# Interface substitutions in an antibody Fv against a DUF2513 protein

The target was a bacterial DUF2513 domain-containing protein: MKRDMDLIRAMVIALENSHLNGLPDVDKAEFNYHAQLLIEAGLAEGALAPAQRGIPTAALLWRLTWLGHDFADAIRNDTIWNSAKEKVIKPSASWTFGVLLDFLKLEIRRHIPGLE

The starting Fv, with each chain numbered sequentially, was: VH: EVQLVESGGGLVQPGGSLRLSCAASGFTISDDYMNWVRQAPGKGLEWVGEIKDKLDGGTTHYAESVKGRFTISRDDSKNSLYLQMNSLKTEDTAVYYCAREPDSYRYGYDDELAKAPWGQGTTVTVSS VL: DIVMTQTPLSLSVTPGQPASISCKSSQSLQSFSGINLLNWVLQKPGQSPQRLIYEATKRDSGVPDRFSGSGSGTDFTLKISRVEAEDVGVYYCMQYYIDWTFGQGTKLEIK

The two are predicted to dock like this:
């Protein structure tokens, strides 16, 4: 199953608001796979049941980490998120979360009125 | 040019082993999910397994029919994909293809990088 | 496992006439972002497979516009508006939502 960064964004925002049930109807396998990715990236804390076909058979997410909250803050703005997708995610085949976060922090600074 | 070239097929006895190679050019093999697919004589296409991209940790996943007998790996320095086949059975007789399914979200802006090549295939015959 | 069912399994078409191939999946192939993770693949006689259509509806570069894909979720269709002699071969639908699964193939022949 391939990584969907828009689902990653939606899950991070939903978990920040403590309303994971506020997500659109998401296939269980797709949710569990992306929950594994959030935990592996250090964005969220949770538990995974043993995987089948490389996809956890169950997943629980109970909170964002400090890094997860920083990511949530950066991605909340649609304009900044779309810029990150176009400039980092799409053109780079080997981006890292560190590079993505650095880009997001720069984009936030560019969009703060009177503070540059 | 985005291309894949398989090699290493041959005749092998049941219970034997064989290693297939897939050389990639025109793209970096670790940036994409890579797949092995086989086709038995006169039959349809059957998925064998995948190796995920470097960003997803390069983990592997297999069809139930080959799990525990086949191992996918890659060598990023040679830009090559491998299929190690052990404990071969007569039902493993097929043409083996390596194949790429690029992320169209990422590559849809570049016609060459968005290509989903299949190699020419390499034949494995498992016979007494 | 996601099961892919193609109909018909064989098609004999007069040159210049249309052709239509159906593919049904045992579960939705639509991702969270609304993308249908289904390809159409052609294997011409004596050749390796080649992708024709990706994401259910998008033609690969160099694929003639007489080929069109449609459908979403579980029901998909490949249409050829005017079959030509070069279109002969076996057409497979392929899901790539969870692993890869192929349909049985549809053999297209010229009448």
């Amino acid at each position: 199953m391939k990584r969907d960064m828009d689902l990653i964004r939606a899950m991070v925002i939903a978990l920040e608001n403590s309303h994971l049930n506020g997500l659109p109807d998401v296939d269980k396998a797709e949710f569990n796979y992306h929950a594994q990715l959030l935990i592996e990236a250090g964005l969220a804390e949770g538990a995974l049941a043993p995987a089948q076909r490389g996809i956890p058979t169950a997943a629980l997410l109970w909170r964002l980490t400090w890094l997860g909250h920083d990511f949530a803050d950066a991605i909340r703005n649609d304009t900044i998120w779309n810029s990150a997708k176009e400039k980092v995610i799409k053109p780079s085949a080997s981006w890292t979360f560190g590079v993505l976060l650095d880009f997001l922090k720069l984009e936030i600074r560019r969009h703060i009125p009177g503070l540059e | 040019e985005v291309q894949l070239v398989e090699s290493g097929g041959g005749l092998v006895q049941p219970g034997g082993s064989l290693r297939l190679s897939c050389a990639a050019s025109g793209f970096t093999i670790s940036d994409d999910y890579m797949n092995w697919v086989r086709q038995a004589p006169g039959k349809g296409l059957e998925w064998v397994g995948e190796i995920k991209d470097k960003l997803d940790g390069g983990t592997t996943h297999y069809a139930e029919s080959v799990k525990g007998r086949f191992t996918i790996s890659r060598d990023d320095s040679k830009n090559s994909l491998y299929l190690q086949m052990n404990s071969l059975k007569t039902e493993d007789t097929a043409v083996y293809y390596c194949a790429r399914e690029p992320d169209s979200y990422r590559y849809g802006y570049d016609d060459e990088l968005a290509k989903a090549p299949w190699g020419q295939g390499t034949t494995v015959t498992v016979s007494s | 496992d996601i099961v892919m069912t193609q109909t018909p399994l064989s098609l004999s078409v007069t040159p210049g006439q249309p052709a239509s191939i159906s593919c049904k999946s045992s579960q939705s192939l639509q991702s969270f972002s609304g993308i249908n993770l289904l390809n159409w693949v052609l294997q011409k006689p004596g050749q390796s497979p080649q992708r024709l259509i990706y994401e259910a509806t998008k033609r690969d570069s160099g694929v003639p516009d007489r080929f069109s894909g449609s459908g979403s979720g579980t029901d998909f269709t490949l249409k050829i508006s005017r079959v030509e002699a070069e279109d002969v071969g076996v057409y497979y639908c392929m899901q790539y939502y969870i692993d890869w699964t192929f349909g049985q193939g549809t053999k297209l022949e010229i009448k």

Every structure and binding outcome described here was predicted by computation, and none was measured.

## The heavy-chain loops and CDR-L2

Round 1 tested VH D53T in CDR-H2, where the aspartate formed a salt bridge with target R3. Computed binding went down sharply, and the starting design remained the parent sequence. The variant could not be placed reliably on the target, so its contacts were unknown, but loss of the charge pair was a plausible cause.

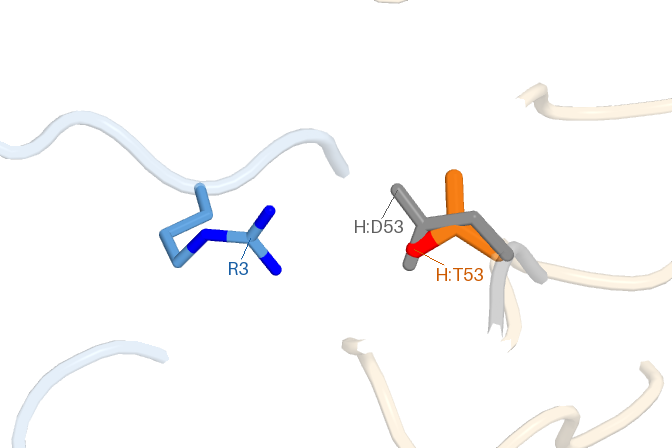
VH D53T overlaid on the parent pose near target R3, with the old side chain in gray, the new one in orange and the target in blue. The close-ups each come from a single predicted structure, whose polar contacts are dashed; a bond that most other predictions lack is treated as absent in the text.

Round 2 combined VH D56E in CDR-H2 with VH D101E's reverse exchange, VH E101D, in CDR-H3. VH D56 had paired with target R3 and hydrogen-bonded to target Y33, while VH E101 had made a backbone hydrogen bond to target K2. The variant came out far ahead in the prediction and became the parent sequence.

The longer VH E56 kept its partners and also reached target L37, and the shorter VH D101 formed a salt bridge with target K2. VL Y96 now lay against that lysine too, although VH Y33 lost a hydrogen bond to the backbone of target M1. Neither substitution altered charge, so better placement of the carboxylates probably explained the gain, which could not be credited to either alone.

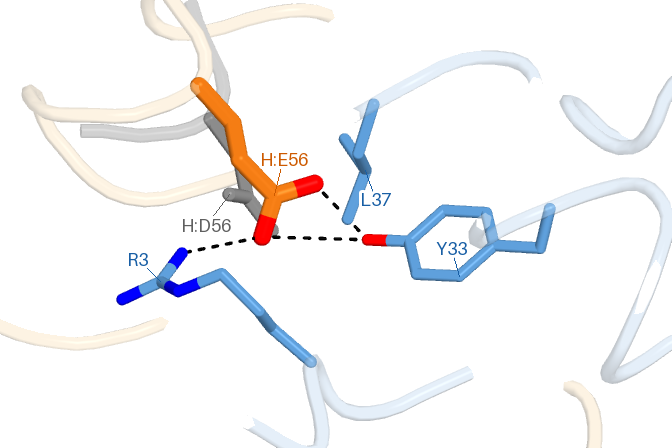
VH D56E with target R3, Y33 and L37.

Round 3 introduced VL K58N at a CDR-L2 position with no persistent target contact. The substitution was predicted to be neutral and was not kept. The asparagine also stayed clear of the target, suggesting that charge mattered little there.

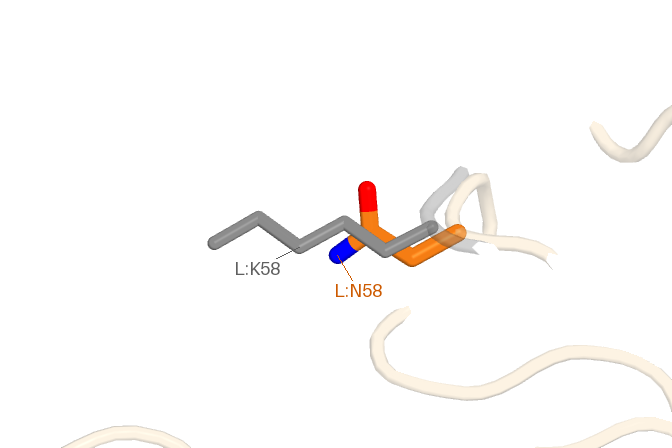
VL K58N, with no target residue near enough to draw.

## Around the target's N-terminus

Round 4 applied VH D53T to the new parent sequence, in which the aspartate still paired with target R3. The result was a much poorer predicted binder and was discarded. Threonine only grazed the arginine, and VH Y33 and K52 lost their hydrogen bonds to target Y33. VH D103 formed a salt bridge with target R3 and VH Y105 engaged target D4, but these contacts apparently could not replace the original arrangement.

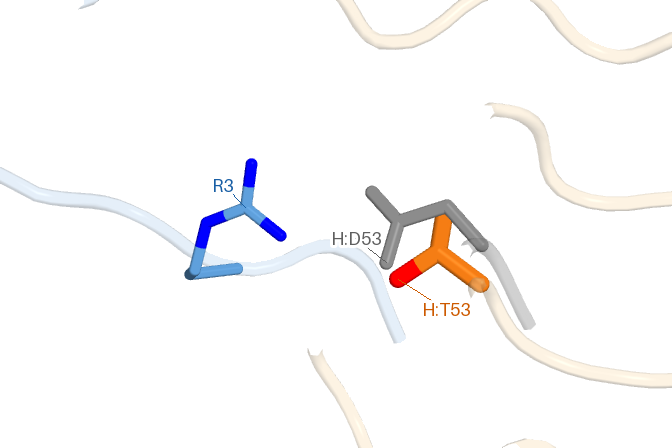
VH D53T beside target R3.

Round 5 paired VH K52G with VH D103N. The CDR-H2 lysine had hydrogen-bonded to the backbone of target M1 and to target Y33, against which it also rested; the CDR-H3 aspartate had only brushed target K2. Together the substitutions were predicted to be severely damaging, and neither was retained. No dependable model of the complex emerged. Removing the well-connected lysine was the likelier cause, although the lost charge at VH 103 could have contributed.

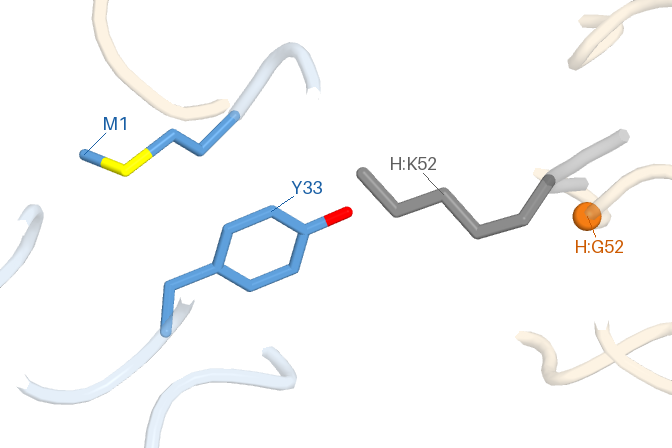
VH K52G overlaid on the parent pose, with target M1 and Y33.

Round 6 made VL S33Y in CDR-L1, replacing a serine that hydrogen-bonded to target D4. This variant came out far behind in the prediction and was set aside. The tyrosine lay against target D4 without that bond, and neighboring VL F32 lost contact with target D6 and P24. The bulky ring seemed both to sacrifice a polar interaction and to disturb the packing beside it.

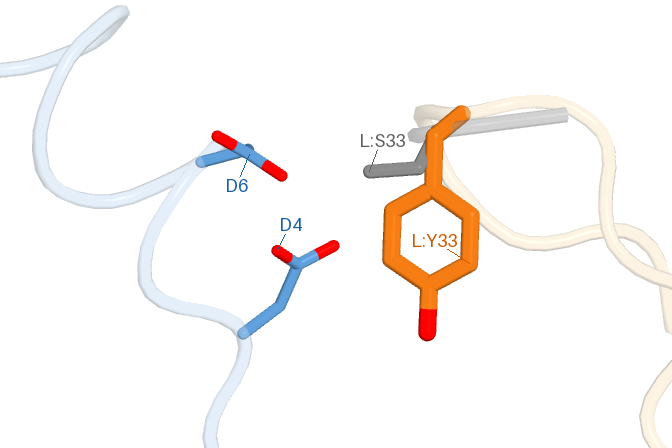
VL S33Y with target D4 and D6.

## CDR-H2 and CDR-H3

Round 7 joined VH D53E to VH R106Y. The aspartate had paired with target R3, while the CDR-H3 arginine had rested against target K90 and A93 and hydrogen-bonded to the backbone of target S92 and A93. Computed binding went down, and the parent sequence stood.

Despite keeping the charge, VH E53 scarcely met target R3. VH Y106 contacted target I89 and K90 but lacked the arginine's hydrogen bonds, and the bonds to the target's N-terminal backbone were rearranged. Either a misplaced carboxylate or the missing guanidinium group could have been responsible.

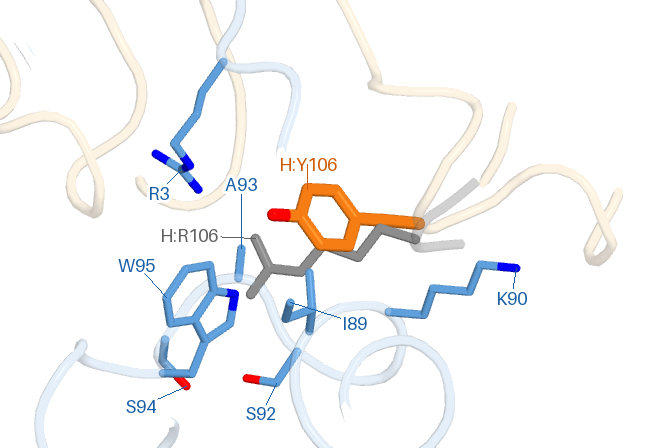
VH R106Y with target residues including I89, K90, S92 and A93.

Round 8 examined VH E56L. The glutamate had formed a salt bridge with target R3, a hydrogen bond with target Y33 and a packing contact with target L37. The substitution was predicted to be strongly deleterious and was dropped. The binding orientation became uncertain, probably because leucine, however compatible with target L37, could supply neither polar interaction.

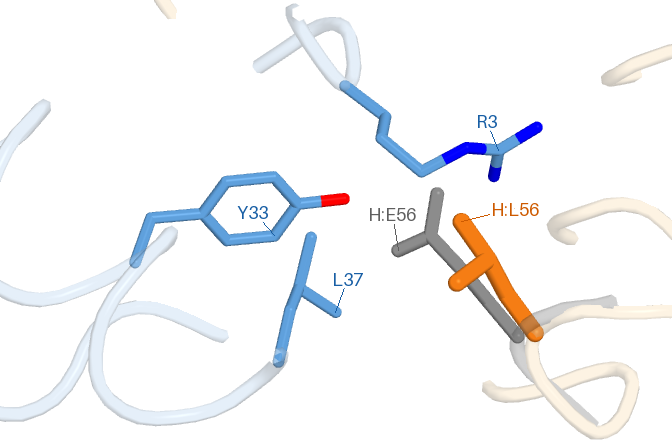
VH E56L overlaid on the parent pose, with target R3, Y33 and L37.

Round 9 tested VH Y109T in CDR-H3, where the tyrosine leaned against target K90. The variant was a better predicted binder and became the parent sequence. Threonine preserved that contact, while VH Y105 gained packing against target M5 and a hydrogen bond to target D6; VL F32 lost contact with target P24. The smaller side chain may have let CDR-H3 settle differently, making the benefit indirect.

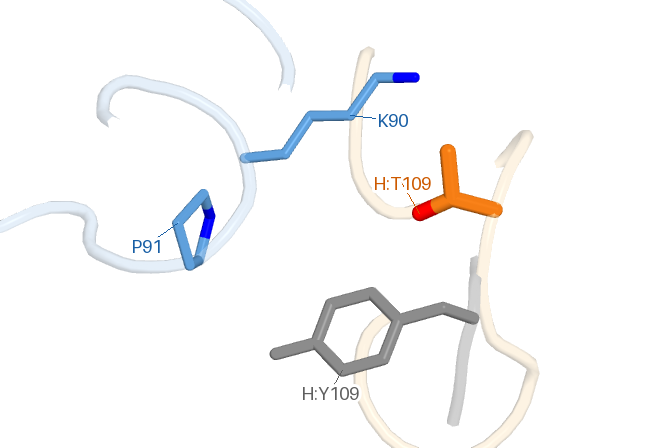
VH Y109T with target K90 and P91.

Round 10 placed VH S104P in the same loop, at a serine with only marginal contact to target K2. Computed binding went down steeply, so the serine stayed. The prediction gave no trustworthy bound arrangement, and the serine's slight contact did not explain the result. Proline restricts backbone rotation and lacks an amide hydrogen, so it may have distorted the loop.

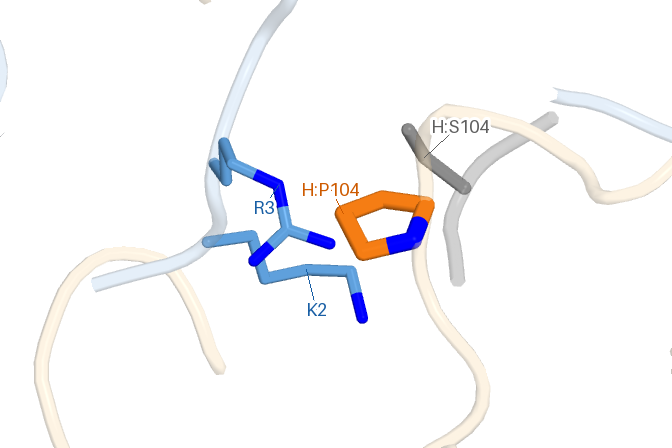
VH S104P overlaid on the parent pose, with target K2 and R3.

## CDR-H2 and CDR-L1

Round 11 combined VH L55Y with VL F32V. The leucine had packed against target R3, W95 and F97. The phenylalanine had covered target D6, L7, A10 and V26 and made a backbone hydrogen bond to target E30. The pair came out far behind in the prediction and was not carried forward. No well-defined complex was obtained. Tyrosine might have crowded its site, or valine might have left the other patch underfilled, but the effects could not be separated.

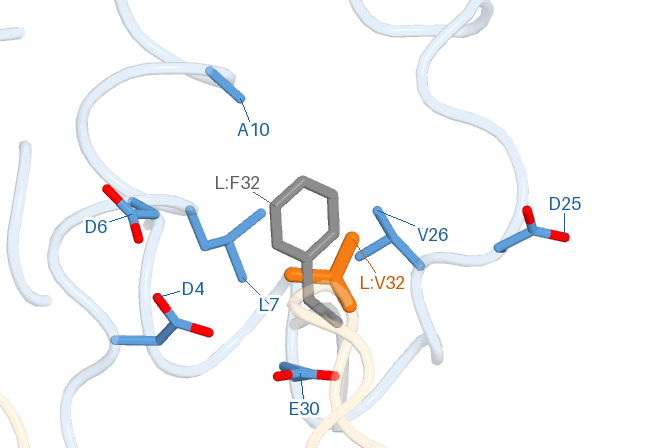
VL F32V with target residues including D6, L7, A10, V26 and E30.

Round 12 tried VH D53Y, exchanging the salt-bridge partner of target R3 for an aromatic residue. It was predicted to be highly damaging, and the aspartate was kept. Tyrosine offered the arginine only a hydrogen bond. VH K52 lost its bond to target M1 and its packing against target Y33, while VH Y33 switched from the backbone of target R3 to that of M1. Taken with the threonine and glutamate variants, this suggested that the site favored both a negative charge and a short side chain.

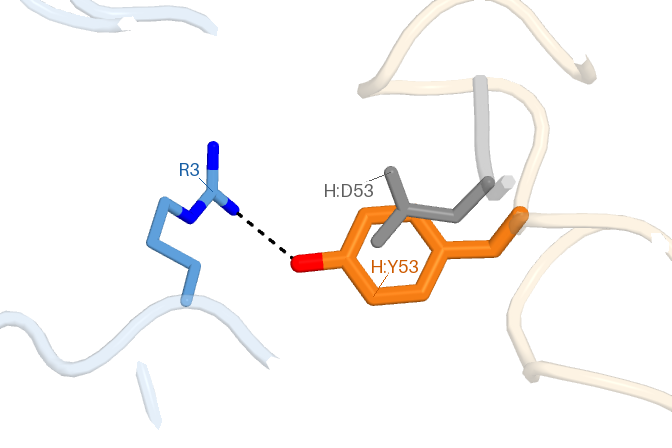
VH D53Y beside target R3.

Round 13 introduced VL L37Y in CDR-L1, where the leucine hardly reached target K2. The substitution was predicted to be beneficial and entered the parent sequence. Tyrosine packed against the lysine, probably because its longer ring could meet the lysine's aliphatic stem. Elsewhere, VH D31 gained contacts with target S92 and A93, and VH D53 with target A93. VH L55 lost contact with target F97, and VH Y105 its hydrogen bond to target D6.

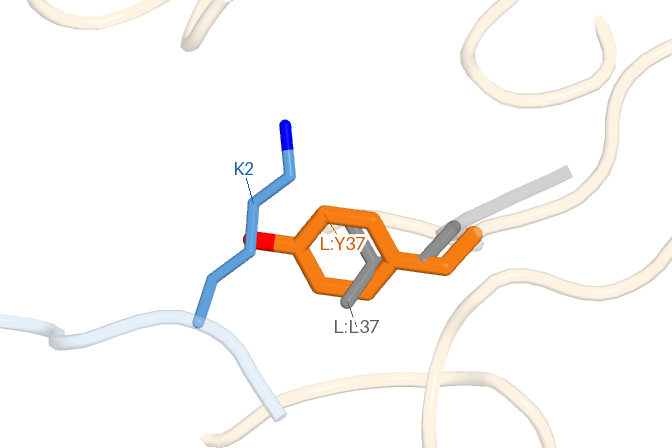
VL L37Y beside target K2.

Round 14 made VL F32D at the ring that covered target D6, L7, A10 and V26. The variant was a far poorer predicted binder and was rejected. Its position on the target was unresolved. Aspartate presumably gave up hydrophobic packing while bringing a negative charge close to target D6 and E30.

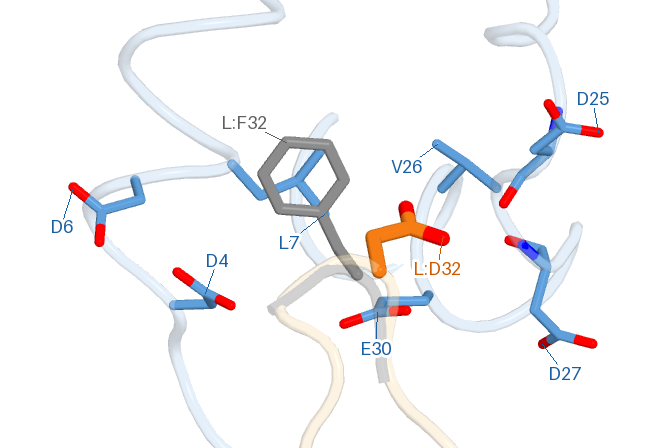
VL F32D overlaid on the parent pose, with target residues including D6, L7, V26 and E30.

## The surroundings of target K2 and R3

Round 15 coupled VH Y33W with VL S31T. The CDR-H1 tyrosine had rested against target K2 and hydrogen-bonded to target Y33 and the backbone of target R3; the serine had only skimmed target E30. Computed binding went down by a wide margin, and neither substitution was kept.

Tryptophan lay against target M1 and K2 but made neither hydrogen bond, and VH D31, K52 and D53 also lost contacts. VL T31 remained peripheral, although VL S33 gained a backbone hydrogen bond to target D4. Loss of the tyrosine hydroxyl was the more plausible explanation, but it was not tested alone.

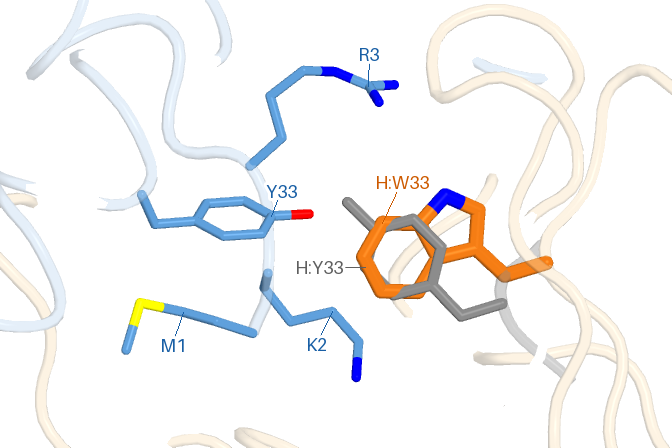
VH Y33W with target M1, K2, R3 and Y33.

Round 16 tested VH E56K together with VH D101Y. The glutamate had engaged target R3, Y33 and L37, and the aspartate had paired with target K2. The combination was predicted to be strongly deleterious, leaving the parent sequence unchanged. No reliable contacts could be assigned. Both acids had been removed from beside basic target residues, and the new lysine may also have repelled target R3.

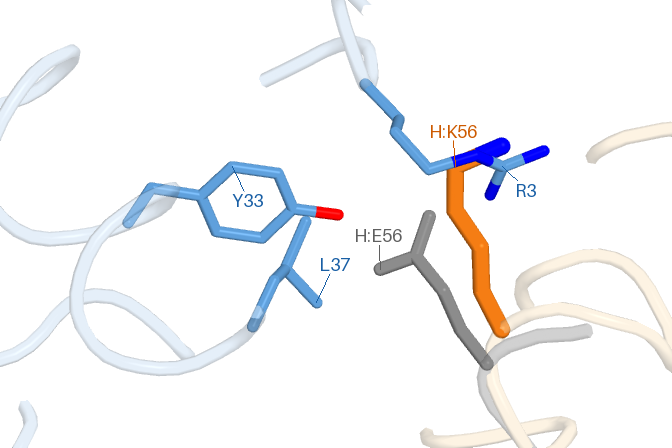
VH E56K overlaid on the parent pose, with target R3, Y33 and L37.

Round 17 made VH D103E, lengthening a CDR-H3 acid that only brushed target K2. The substitution was predicted to be tolerated, with essentially no change, and was not adopted. Glutamate made the same glancing contact, so the extra reach apparently found no new partner.

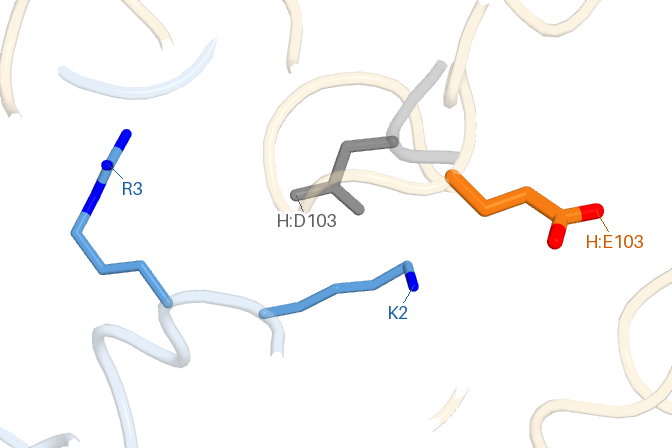
VH D103E with target K2 and R3.

## The interface as a whole

The best design carried VH D56E, E101D and Y109T with VL L37Y, and came out far ahead of the starting Fv in the prediction.

Its sequence was: VH: EVQLVESGGGLVQPGGSLRLSCAASGFTISDDYMNWVRQAPGKGLEWVGEIKDKLEGGTTHYAESVKGRFTISRDDSKNSLYLQMNSLKTEDTAVYYCARDPDSYRYGTDDELAKAPWGQGTTVTVSS VL: DIVMTQTPLSLSVTPGQPASISCKSSQSLQSFSGINYLNWVLQKPGQSPQRLIYEATKRDSGVPDRFSGSGSGTDFTLKISRVEAEDVGVYYCMQYYIDWTFGQGTKLEIK

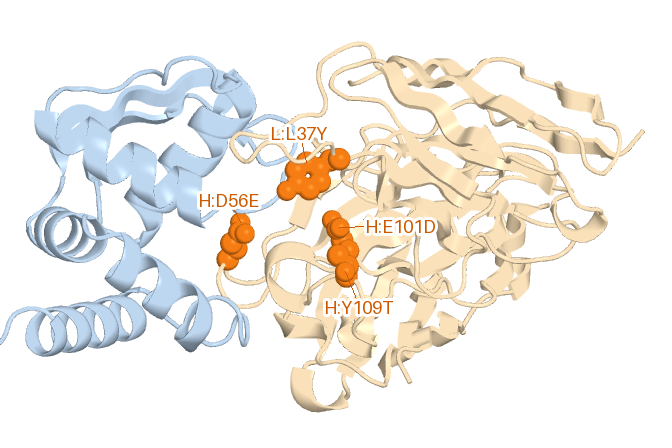
The final complex, with the target in pale blue, the binder in pale orange and side chains differing from the start as orange spheres.

The predictions favored precisely placed acids around the target's basic N-terminus: aspartate at VH 53 and glutamate at VH 56 for target R3, and aspartate at VH 101 for target K2. They also favored tyrosine at VL 37, which joined VL Y96 and VH Y33 around that lysine. VH Y33 and K52 supplied hydrogen bonds to target Y33 and the N-terminal backbone, although both were varied only in paired substitutions.

Beside this polar center, the preferred residues were a large hydrophobic ring at VL 32 for target L7, A10 and V26, a small hydrogen-bonding serine at VL 33 for target D4, and threonine over tyrosine at VH 109. VH L55 and R106 lay against the target loop from K90 to W95. VL Y97 and I98 contacted target M1, and VH H61, VL D1 and VL D99 engaged target R53, but these positions went untested.

The predictions disfavored removing or reversing the central negative charges, putting an acid at VL 32, adding a bulky ring at VL 33, and placing proline at VH 104.